# Nanobody mutations against a DUF1330 domain-containing protein

Target, a DUF1330 domain-containing protein from Gammaproteobacteria: MPAFLIVHSKLTDADAFEHYVKAAGPSLERYQGTYLLGGSLSEVLEGSHDKDRTVIFQFPSIEDAKSWYQSEEYRSVKPLREHTGAFDFVLVNSF

Starting nanobody, numbered sequentially along its chain: QVQLVESGGGLVQAGGSLRLSCAASGFTIRDLVVGWYRQAPGKEREFVAAIVVDIALTYYADSVKGRFTISRDNAKNTVYLQMNSLKPEDTAVYYCAVLRAGLVKREEDYDYWGQGTQVTVSS

Backbone model:
């Protein structure tokens, strides 16, 4: 059953973030995480939300997504994301 | 008018290099995926490479990894495919296409396609 990684972000250093993405991309692909959609905030219609960008990745399962996030491959590059912005990583099961 | 225009194709010797361009007009590619597909005579169109333009996340077919590099220039509203170490098997018409949402390697999810540019690699 597919799982979705929803990443909300607010970037403060786009060039450093791009460097992180280039380094992290191979690990994401190894665990079969793939881009599904992305966009920028238009407006908050209800509730509160403090990020202005969203990207959604699909994984074959929640176990694949967790394994990716906890992998040495990802953990070795995760520090490159520090100081590039603020992030919410939200993992969602499909119904 | 909405257009995608590929350019940079041509005839090249095996081992050579070409750089393809995919220029968009009438819409902005920043929030899209831009993909490259190719079709050799008598074959089905196949995935080559794609970029999630906003974040520069890239994807490659196994057959081109290490030889091809996809990149973008947001100011020029253009995506590039740098093709190095070309082989006769790379001979095809190369198409760029855009995807708003969907699976990057699924041809059916791409919303709009360019007209294509011929790449011919001689041995």
């Amino acid at each position: 059953m597919p799982a979705f990684l929803i990443v909300h972000s607010k970037l403060t250093d786009a060039d450093a973030f791009e460097h992180y993405v280039k380094a992290a991309g191979p690990s994401l692909e190894r665990y079969q995480g793939t881009y599904l959609l992305g966009g920028s905030l238009s407006e908050v219609l209800e509730g509160s939300h403090d990020k202005d960008r969203t990207v959604i990745f699909q994984f074959p399962s929640i176990e694949d997504a967790k394994s990716w996030y906890q992998s040495e491959e990802y953990r070795s590059v995760k520090p490159l994301r520090e100081h590039t912005g603020a992030f919410d990583f939200v993992l969602v099961n499909s119904f | 008018q909405v257009q995608l225009v590929e350019s940079g194709g041509g005839l090249v010797q095996a081992g050579g290099s070409l750089r393809l361009s995919c220029a968009a007009s009438g819409f902005t590619i920043r929030d899209l995926v831009v993909g490259w597909y190719r079709q050799a005579p008598g074959k089905e169109r196949e995935f080559v490479a794609a970029i999630v333009v906003d974040i520069a996340l890239t994807y490659y077919a196994d057959s081109v990894k290490g030889r091809f590099t996809i990149s973008r220039d947001n100011a020029k509203n253009t995506v590039y495919l740098q093709m190095n170490s070309l082989k006769p098997e790379d001979t095809a018409v190369y198409y760029c296409a855009v995807l708003r949402a969907g699976l990057v390697k699924r041809e059916e999810d791409y919303d709009y396609w360019g007209q294509g540019t011929q790449v011919t690699v001689s041995s």

All structures and binding outcomes here are computed predictions, with no measurements behind them.

## CDR1 and CDR2 along the target's strands

The first candidate mutates nanobody valine 33 to leucine, at a CDR1 position that rests against target Tyr35. Computed binding holds about level, and valine stays. Leucine meets the same ring, so its extra carbon seems to add nothing useful.

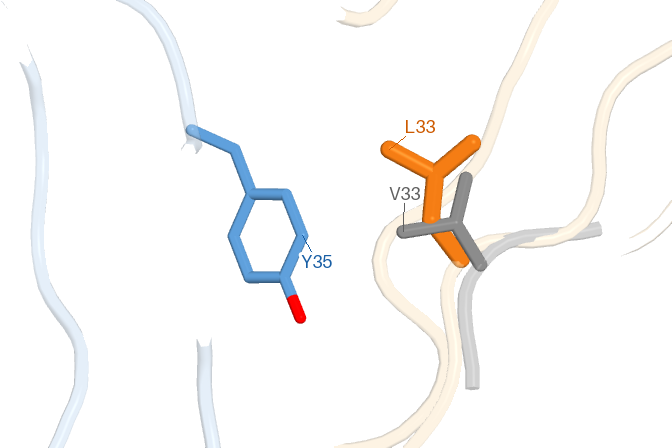
Valine 33 to leucine beside target Tyr35, with the old side chain gray, the new one orange and target residues blue. In every panel, a dashed line is a polar contact in that particular model; only those that persist from model to model count as bonds in the text.

In CDR2, aspartate 54 to isoleucine replaces a residue that forms a salt bridge with target Arg53. Computed binding goes up, and this becomes the working design. Ile54 lies against Arg53 and hydrogen-bonds to it through its own backbone. Elsewhere, nanobody Asp31 gains a hydrogen bond to target Ser40 and the backbone of nanobody Arg100 gains one to target Tyr35, although nanobody Arg30 comes near the like-charged Arg53. Arginine has a hydrocarbon stem, and covering it may be worth more than pairing with its charge.

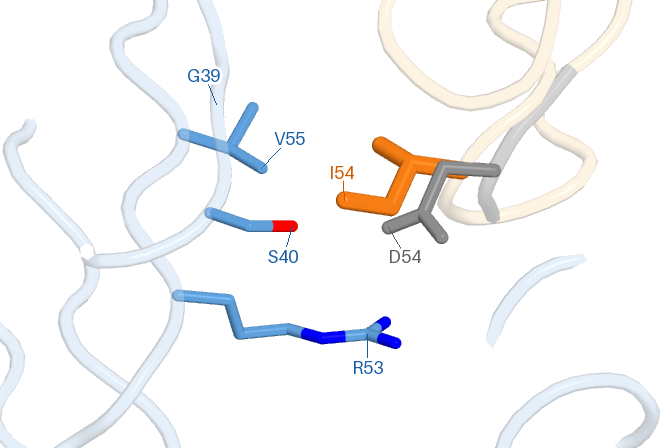
Aspartate 54 to isoleucine, with target Gly39, Ser40, Arg53 and Val55.

Leucine 57 to proline alters a CDR2 residue nestled against target Val21, on a helix, and Phe57, on a strand. Computed binding goes down sharply, and leucine is kept. No reliable bound arrangement emerges. Proline probably cannot fill the same space, and its ring also constrains the backbone.

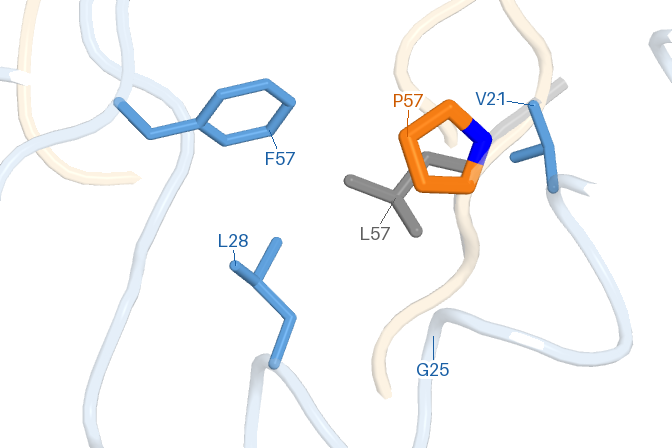
Leucine 57 to proline, with target Val21, Gly25, Leu28 and Phe57.

## CDR3 near target Tyr35 and Leu36

Nanobody leucine 99 to tyrosine enlarges a residue that only grazes target Tyr35. Computed binding goes down, so the working design is unchanged. Tyrosine makes equally little contact, while the hydrogen bonds from nanobody Asp31 and Arg100 disappear, along with the close approach of Arg30 to target Arg53. The ring may shift the neighbouring loops.

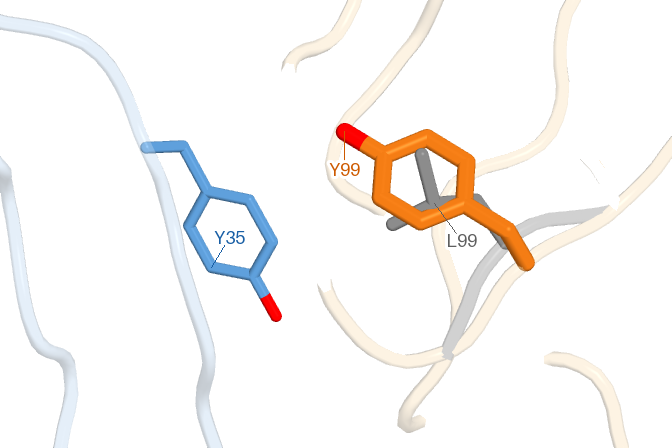
Leucine 99 to tyrosine, with target Tyr35.

The next candidate takes glycine 102 to aspartate, where the nanobody and target Leu36 hydrogen-bond backbone to backbone. The result is a steep drop in computed binding, and glycine remains. The complex cannot be modelled with confidence. Such a close approach plausibly depends on glycine's flexibility and lack of a side chain.

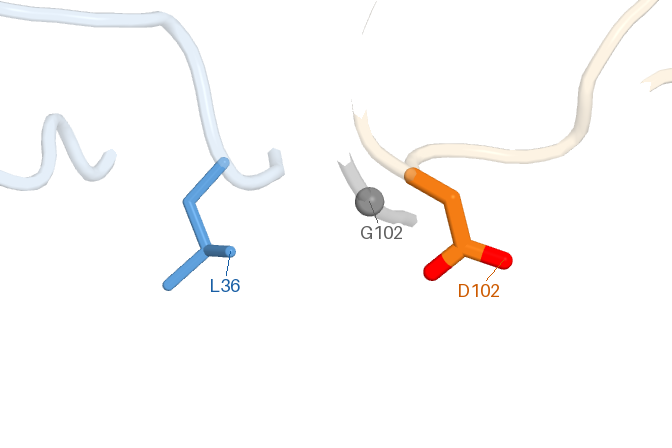
Glycine 102 to aspartate, with target Leu36.

## CDR2 between strand and helix

Isoleucine 54 to methionine revisits the nanobody residue that lies against target Arg53 and bonds to it through the backbone. Computed binding goes up, and methionine joins the working design. Met54 keeps both interactions and also reaches target Gly39, while nanobody Arg30 no longer sits close to Arg53. A longer, flexible nonpolar chain likely fits the surface that glycine leaves open, and reduced charge repulsion may help.

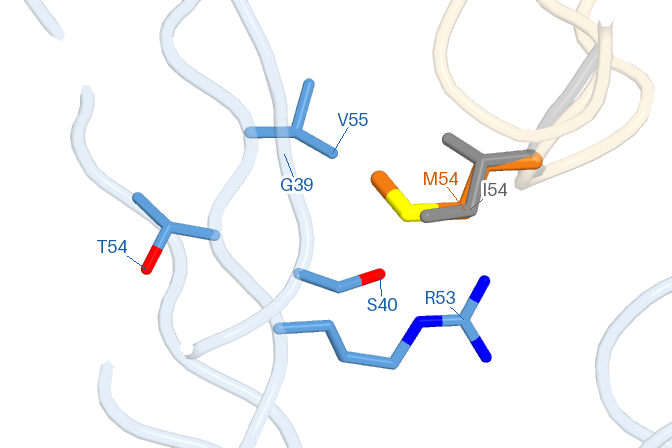
Isoleucine 54 to methionine, with target Gly39, Ser40, Arg53, Thr54 and Val55.

Leucine 57 to phenylalanine puts an aromatic ring where the nanobody touches target Val21 and Phe57. Down goes computed binding, by a wide margin, and the mutation is dropped. The ring keeps those partners and adds target Gly25 and Leu28, so the contacts alone do not explain the loss. It may be too bulky to sit comfortably.

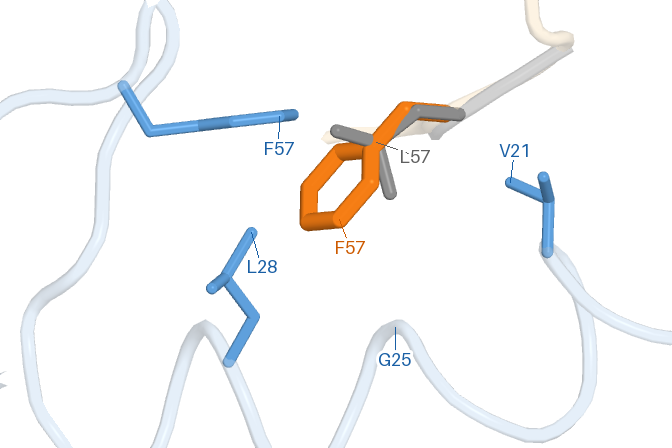
Leucine 57 to phenylalanine, with target Val21, Gly25, Leu28 and Phe57.

Leucine 57 to threonine places a smaller residue against the same target pair, Val21 and Phe57. Computed binding goes far down, leaving leucine in place. The prediction settles on no dependable docking. Short and partly polar, threonine probably leaves this hydrophobic patch underfilled.

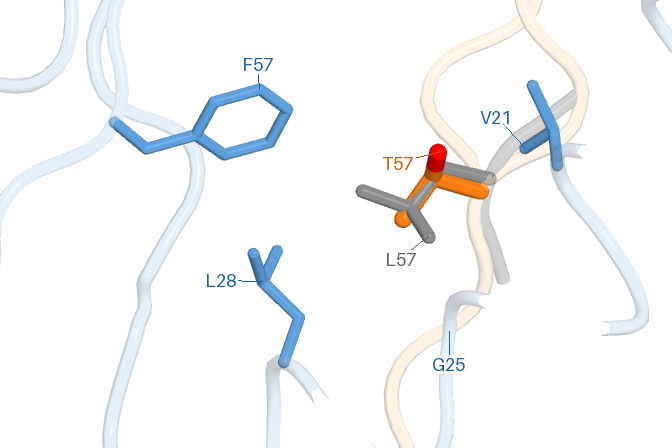
Leucine 57 to threonine, with target Val21, Gly25, Leu28 and Phe57.

## Around target Thr34, Tyr35 and Ser40

In CDR3, leucine 103 to isoleucine reshapes a side chain that brushes target Thr34 and Tyr35. Computed binding barely moves, and the working design keeps leucine. Ile103 has no consistent partner, and a hydrogen bond between nanobody Arg30 and target Ser40 is lost. Neither that bond nor leucine's light touch appears essential.

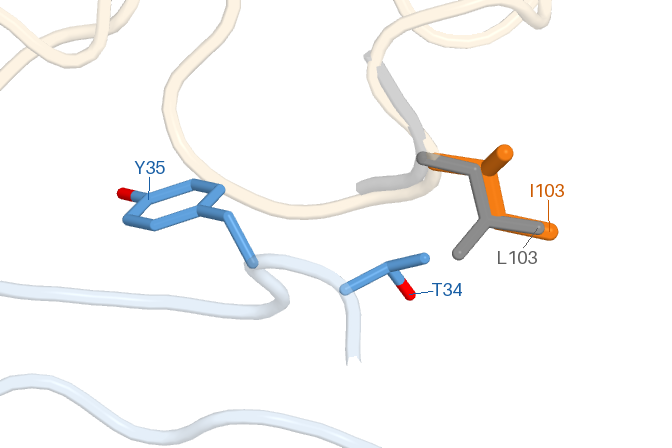
Leucine 103 to isoleucine, with target Thr34 and Tyr35.

Tyrosine 59 to glutamate replaces a CDR2 ring that lies against target Tyr35 and hydrogen-bonds to its backbone. Computed binding goes down heavily, so tyrosine stays. Glu59 still bonds to that backbone and adds a bond to target Thr34, but the ring packing is gone. Nanobody Arg30 and Asp31 also lose their bonds to target Ser40, and Met54 its backbone bond to target Arg53. Hydrogen bonding alone apparently cannot replace the aromatic ring.

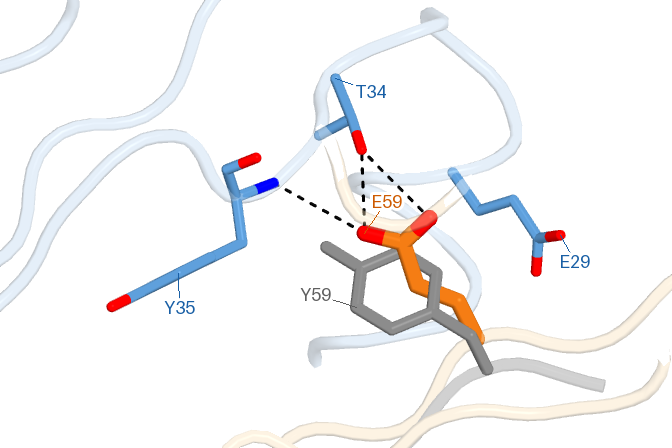
Tyrosine 59 to glutamate, with target Glu29, Thr34 and Tyr35.

Aspartate 31 to arginine reverses the charge of the CDR1 residue that hydrogen-bonds to target Ser40. A large fall in computed binding follows, and aspartate is retained. Arg31 finds no lasting contact, nanobody Arg30 loses its bond to Ser40, and Met54 loses both its packing and its bond with target Arg53. A long, positive side chain seems a poor substitute for a short hydrogen-bond acceptor, perhaps especially with Arg53 in the area.

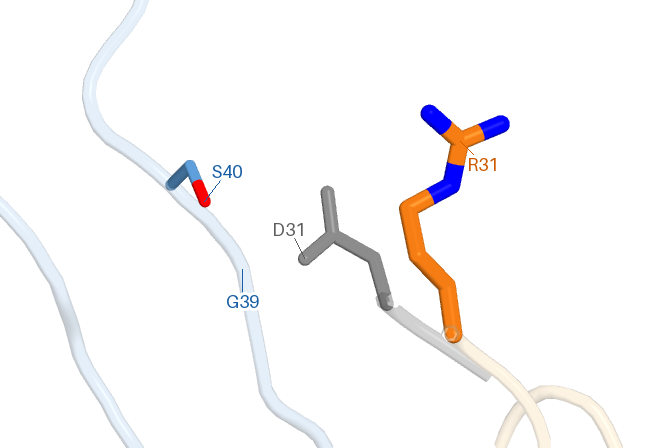
Aspartate 31 to arginine, with target Gly39 and Ser40.

Tyrosine 59 to lysine brings a positive charge to the position whose ring and hydroxyl engage target Tyr35. Computed binding goes down sharply, and the candidate is set aside. Lys59 forms a salt bridge with target Glu29 but abandons Tyr35, as do nanobody Arg100 and Val104. The bond from nanobody Arg30 to target Ser40 also goes. As with glutamate, a new polar contact does not seem to repay the loss of the ring.

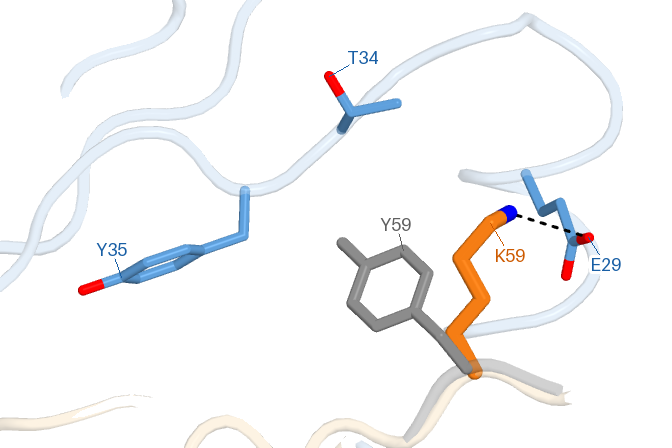
Tyrosine 59 to lysine, with target Glu29, Thr34 and Tyr35.

## The patch at target Val21 and Phe57

Leucine 57 to aspartate swaps the nanobody's hydrocarbon contact with target Val21 and Phe57 for a carboxylate. This sends computed binding far down, and leucine again stays. No trustworthy complex is predicted, and burying a charge among nonpolar groups is likely costly. Together, the substitutions here suggest that both leucine's shape and its hydrophobicity matter.

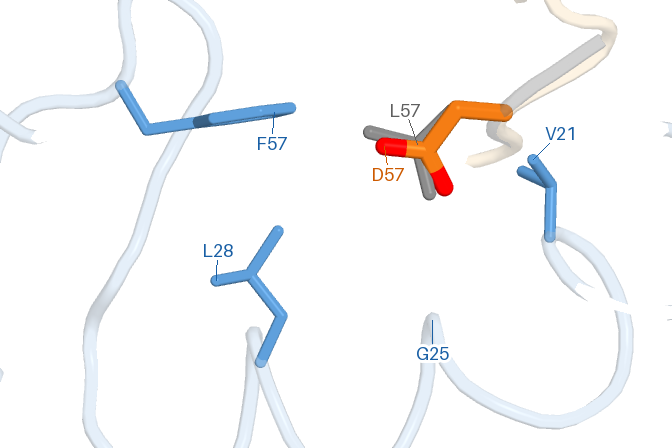
Leucine 57 to aspartate, overlaid on the earlier design's pose, with target Val21, Gly25, Leu28 and Phe57.

## The CDR3 loop and its surroundings

Arginine 100 to phenylalanine changes a nanobody residue whose backbone hydrogen-bonds to target Tyr35. Computed binding is essentially unchanged, and arginine stays in the working design. Phe100 lacks that bond and only skims target Tyr35 and Leu37. This suggests that neither the arginine side chain nor the bond is indispensable.

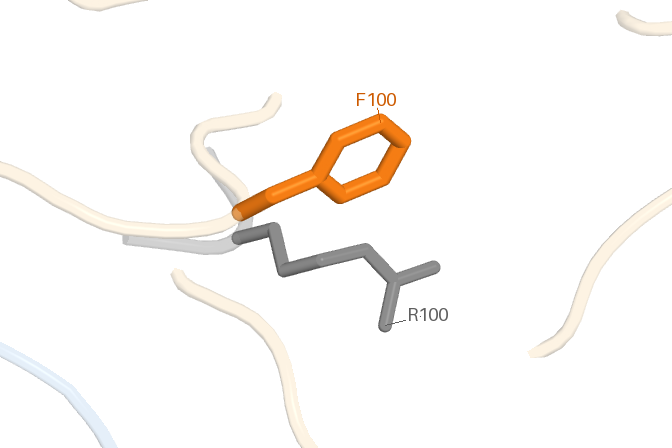
Arginine 100 to phenylalanine, with no target residue near enough to be drawn.

Valine 104 to glycine removes a nanobody side chain that presses against target Tyr35. Computed binding goes down a long way, so valine is kept. Gly104 has no stable contact, the Arg100 bond to Tyr35 vanishes, and nanobody Lys105 loses its salt bridge to target Glu29. Valine probably both covers the tyrosine and steadies the loop.

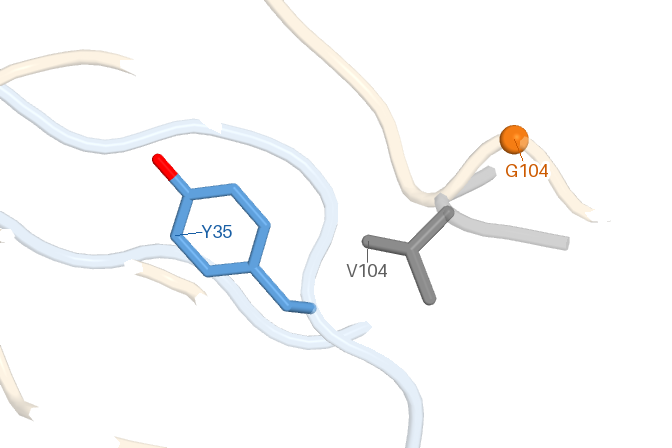
Valine 104 to glycine, with target Tyr35.

Leucine 103 to arginine puts a charge on the nanobody residue that lightly touches target Thr34 and Tyr35. Computed binding goes up, and the mutation enters the working design. Arg103 merely grazes target Gln58, while nanobody Asp31 gains a hydrogen bond to the backbone of target Ser40. The contacts at position 103 do not explain the gain, though a polar residue may suit this apparently exposed spot.

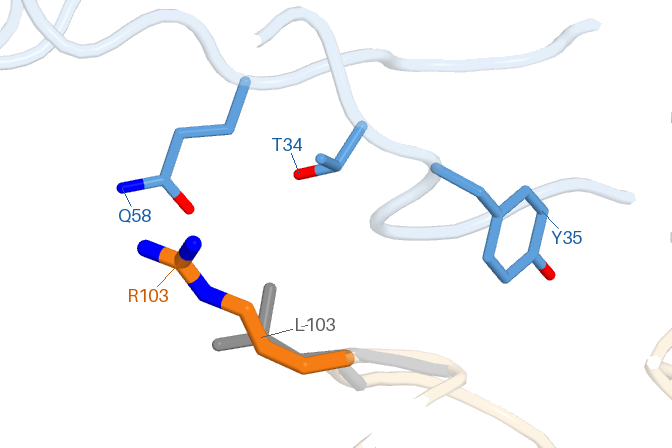
Leucine 103 to arginine, with target Thr34, Tyr35 and Gln58.

## What the target wants from a binder

The best design overall carries aspartate 54 to methionine, reached by way of isoleucine, and leucine 103 to arginine. Its computed binding is far above that of the start, and its interface is confidently predicted.

Final nanobody: QVQLVESGGGLVQAGGSLRLSCAASGFTIRDLVVGWYRQAPGKEREFVAAIVVMIALTYYADSVKGRFTISRDNAKNTVYLQMNSLKPEDTAVYYCAVLRAGRVKREEDYDYWGQGTQVTVSS

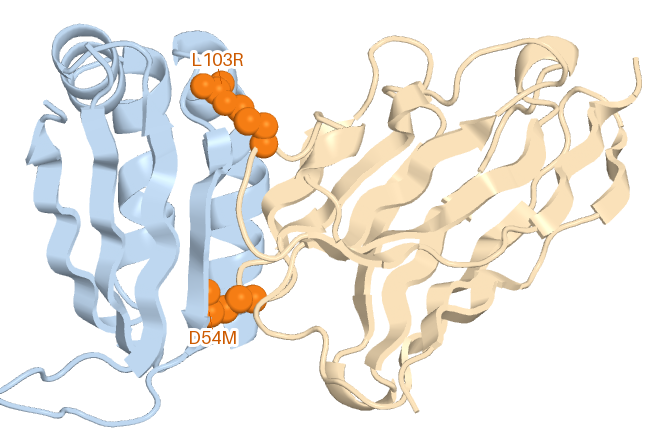
The whole final complex, with the target pale blue, the nanobody pale orange and side chains that differ from the start as orange spheres.

The predictions favor a binder that surrounds target Tyr35. Nanobody Val33, Val52 and Val104 supply compact nonpolar contacts, and Tyr59 bonds to its backbone. Gly102 allows backbone pairing with target Leu36 next door.

In CDR2, they favor leucine at position 57 against target Val21 and Phe57, and a flexible nonpolar residue at 54, where methionine finally covers target Gly38, Gly39 and Arg53. In CDR1, the short acceptor Asp31 suits target Ser40. Salt bridges from nanobody Lys65 and Lys105 to target Glu29, and from Arg72 to target Glu18, persist, though none is tested directly.

The predictions argue against charges at nanobody positions 57, 59 and 102, arginine at 31, extra bulk at 57 or 99, proline or threonine at 57, and stripping the side chain from 104. Positions 33, 100 and 103 are more tolerant, with arginine preferred at 103. An added contact or salt bridge does not by itself raise computed binding, and the favored designs are those that preserve the close fit around it.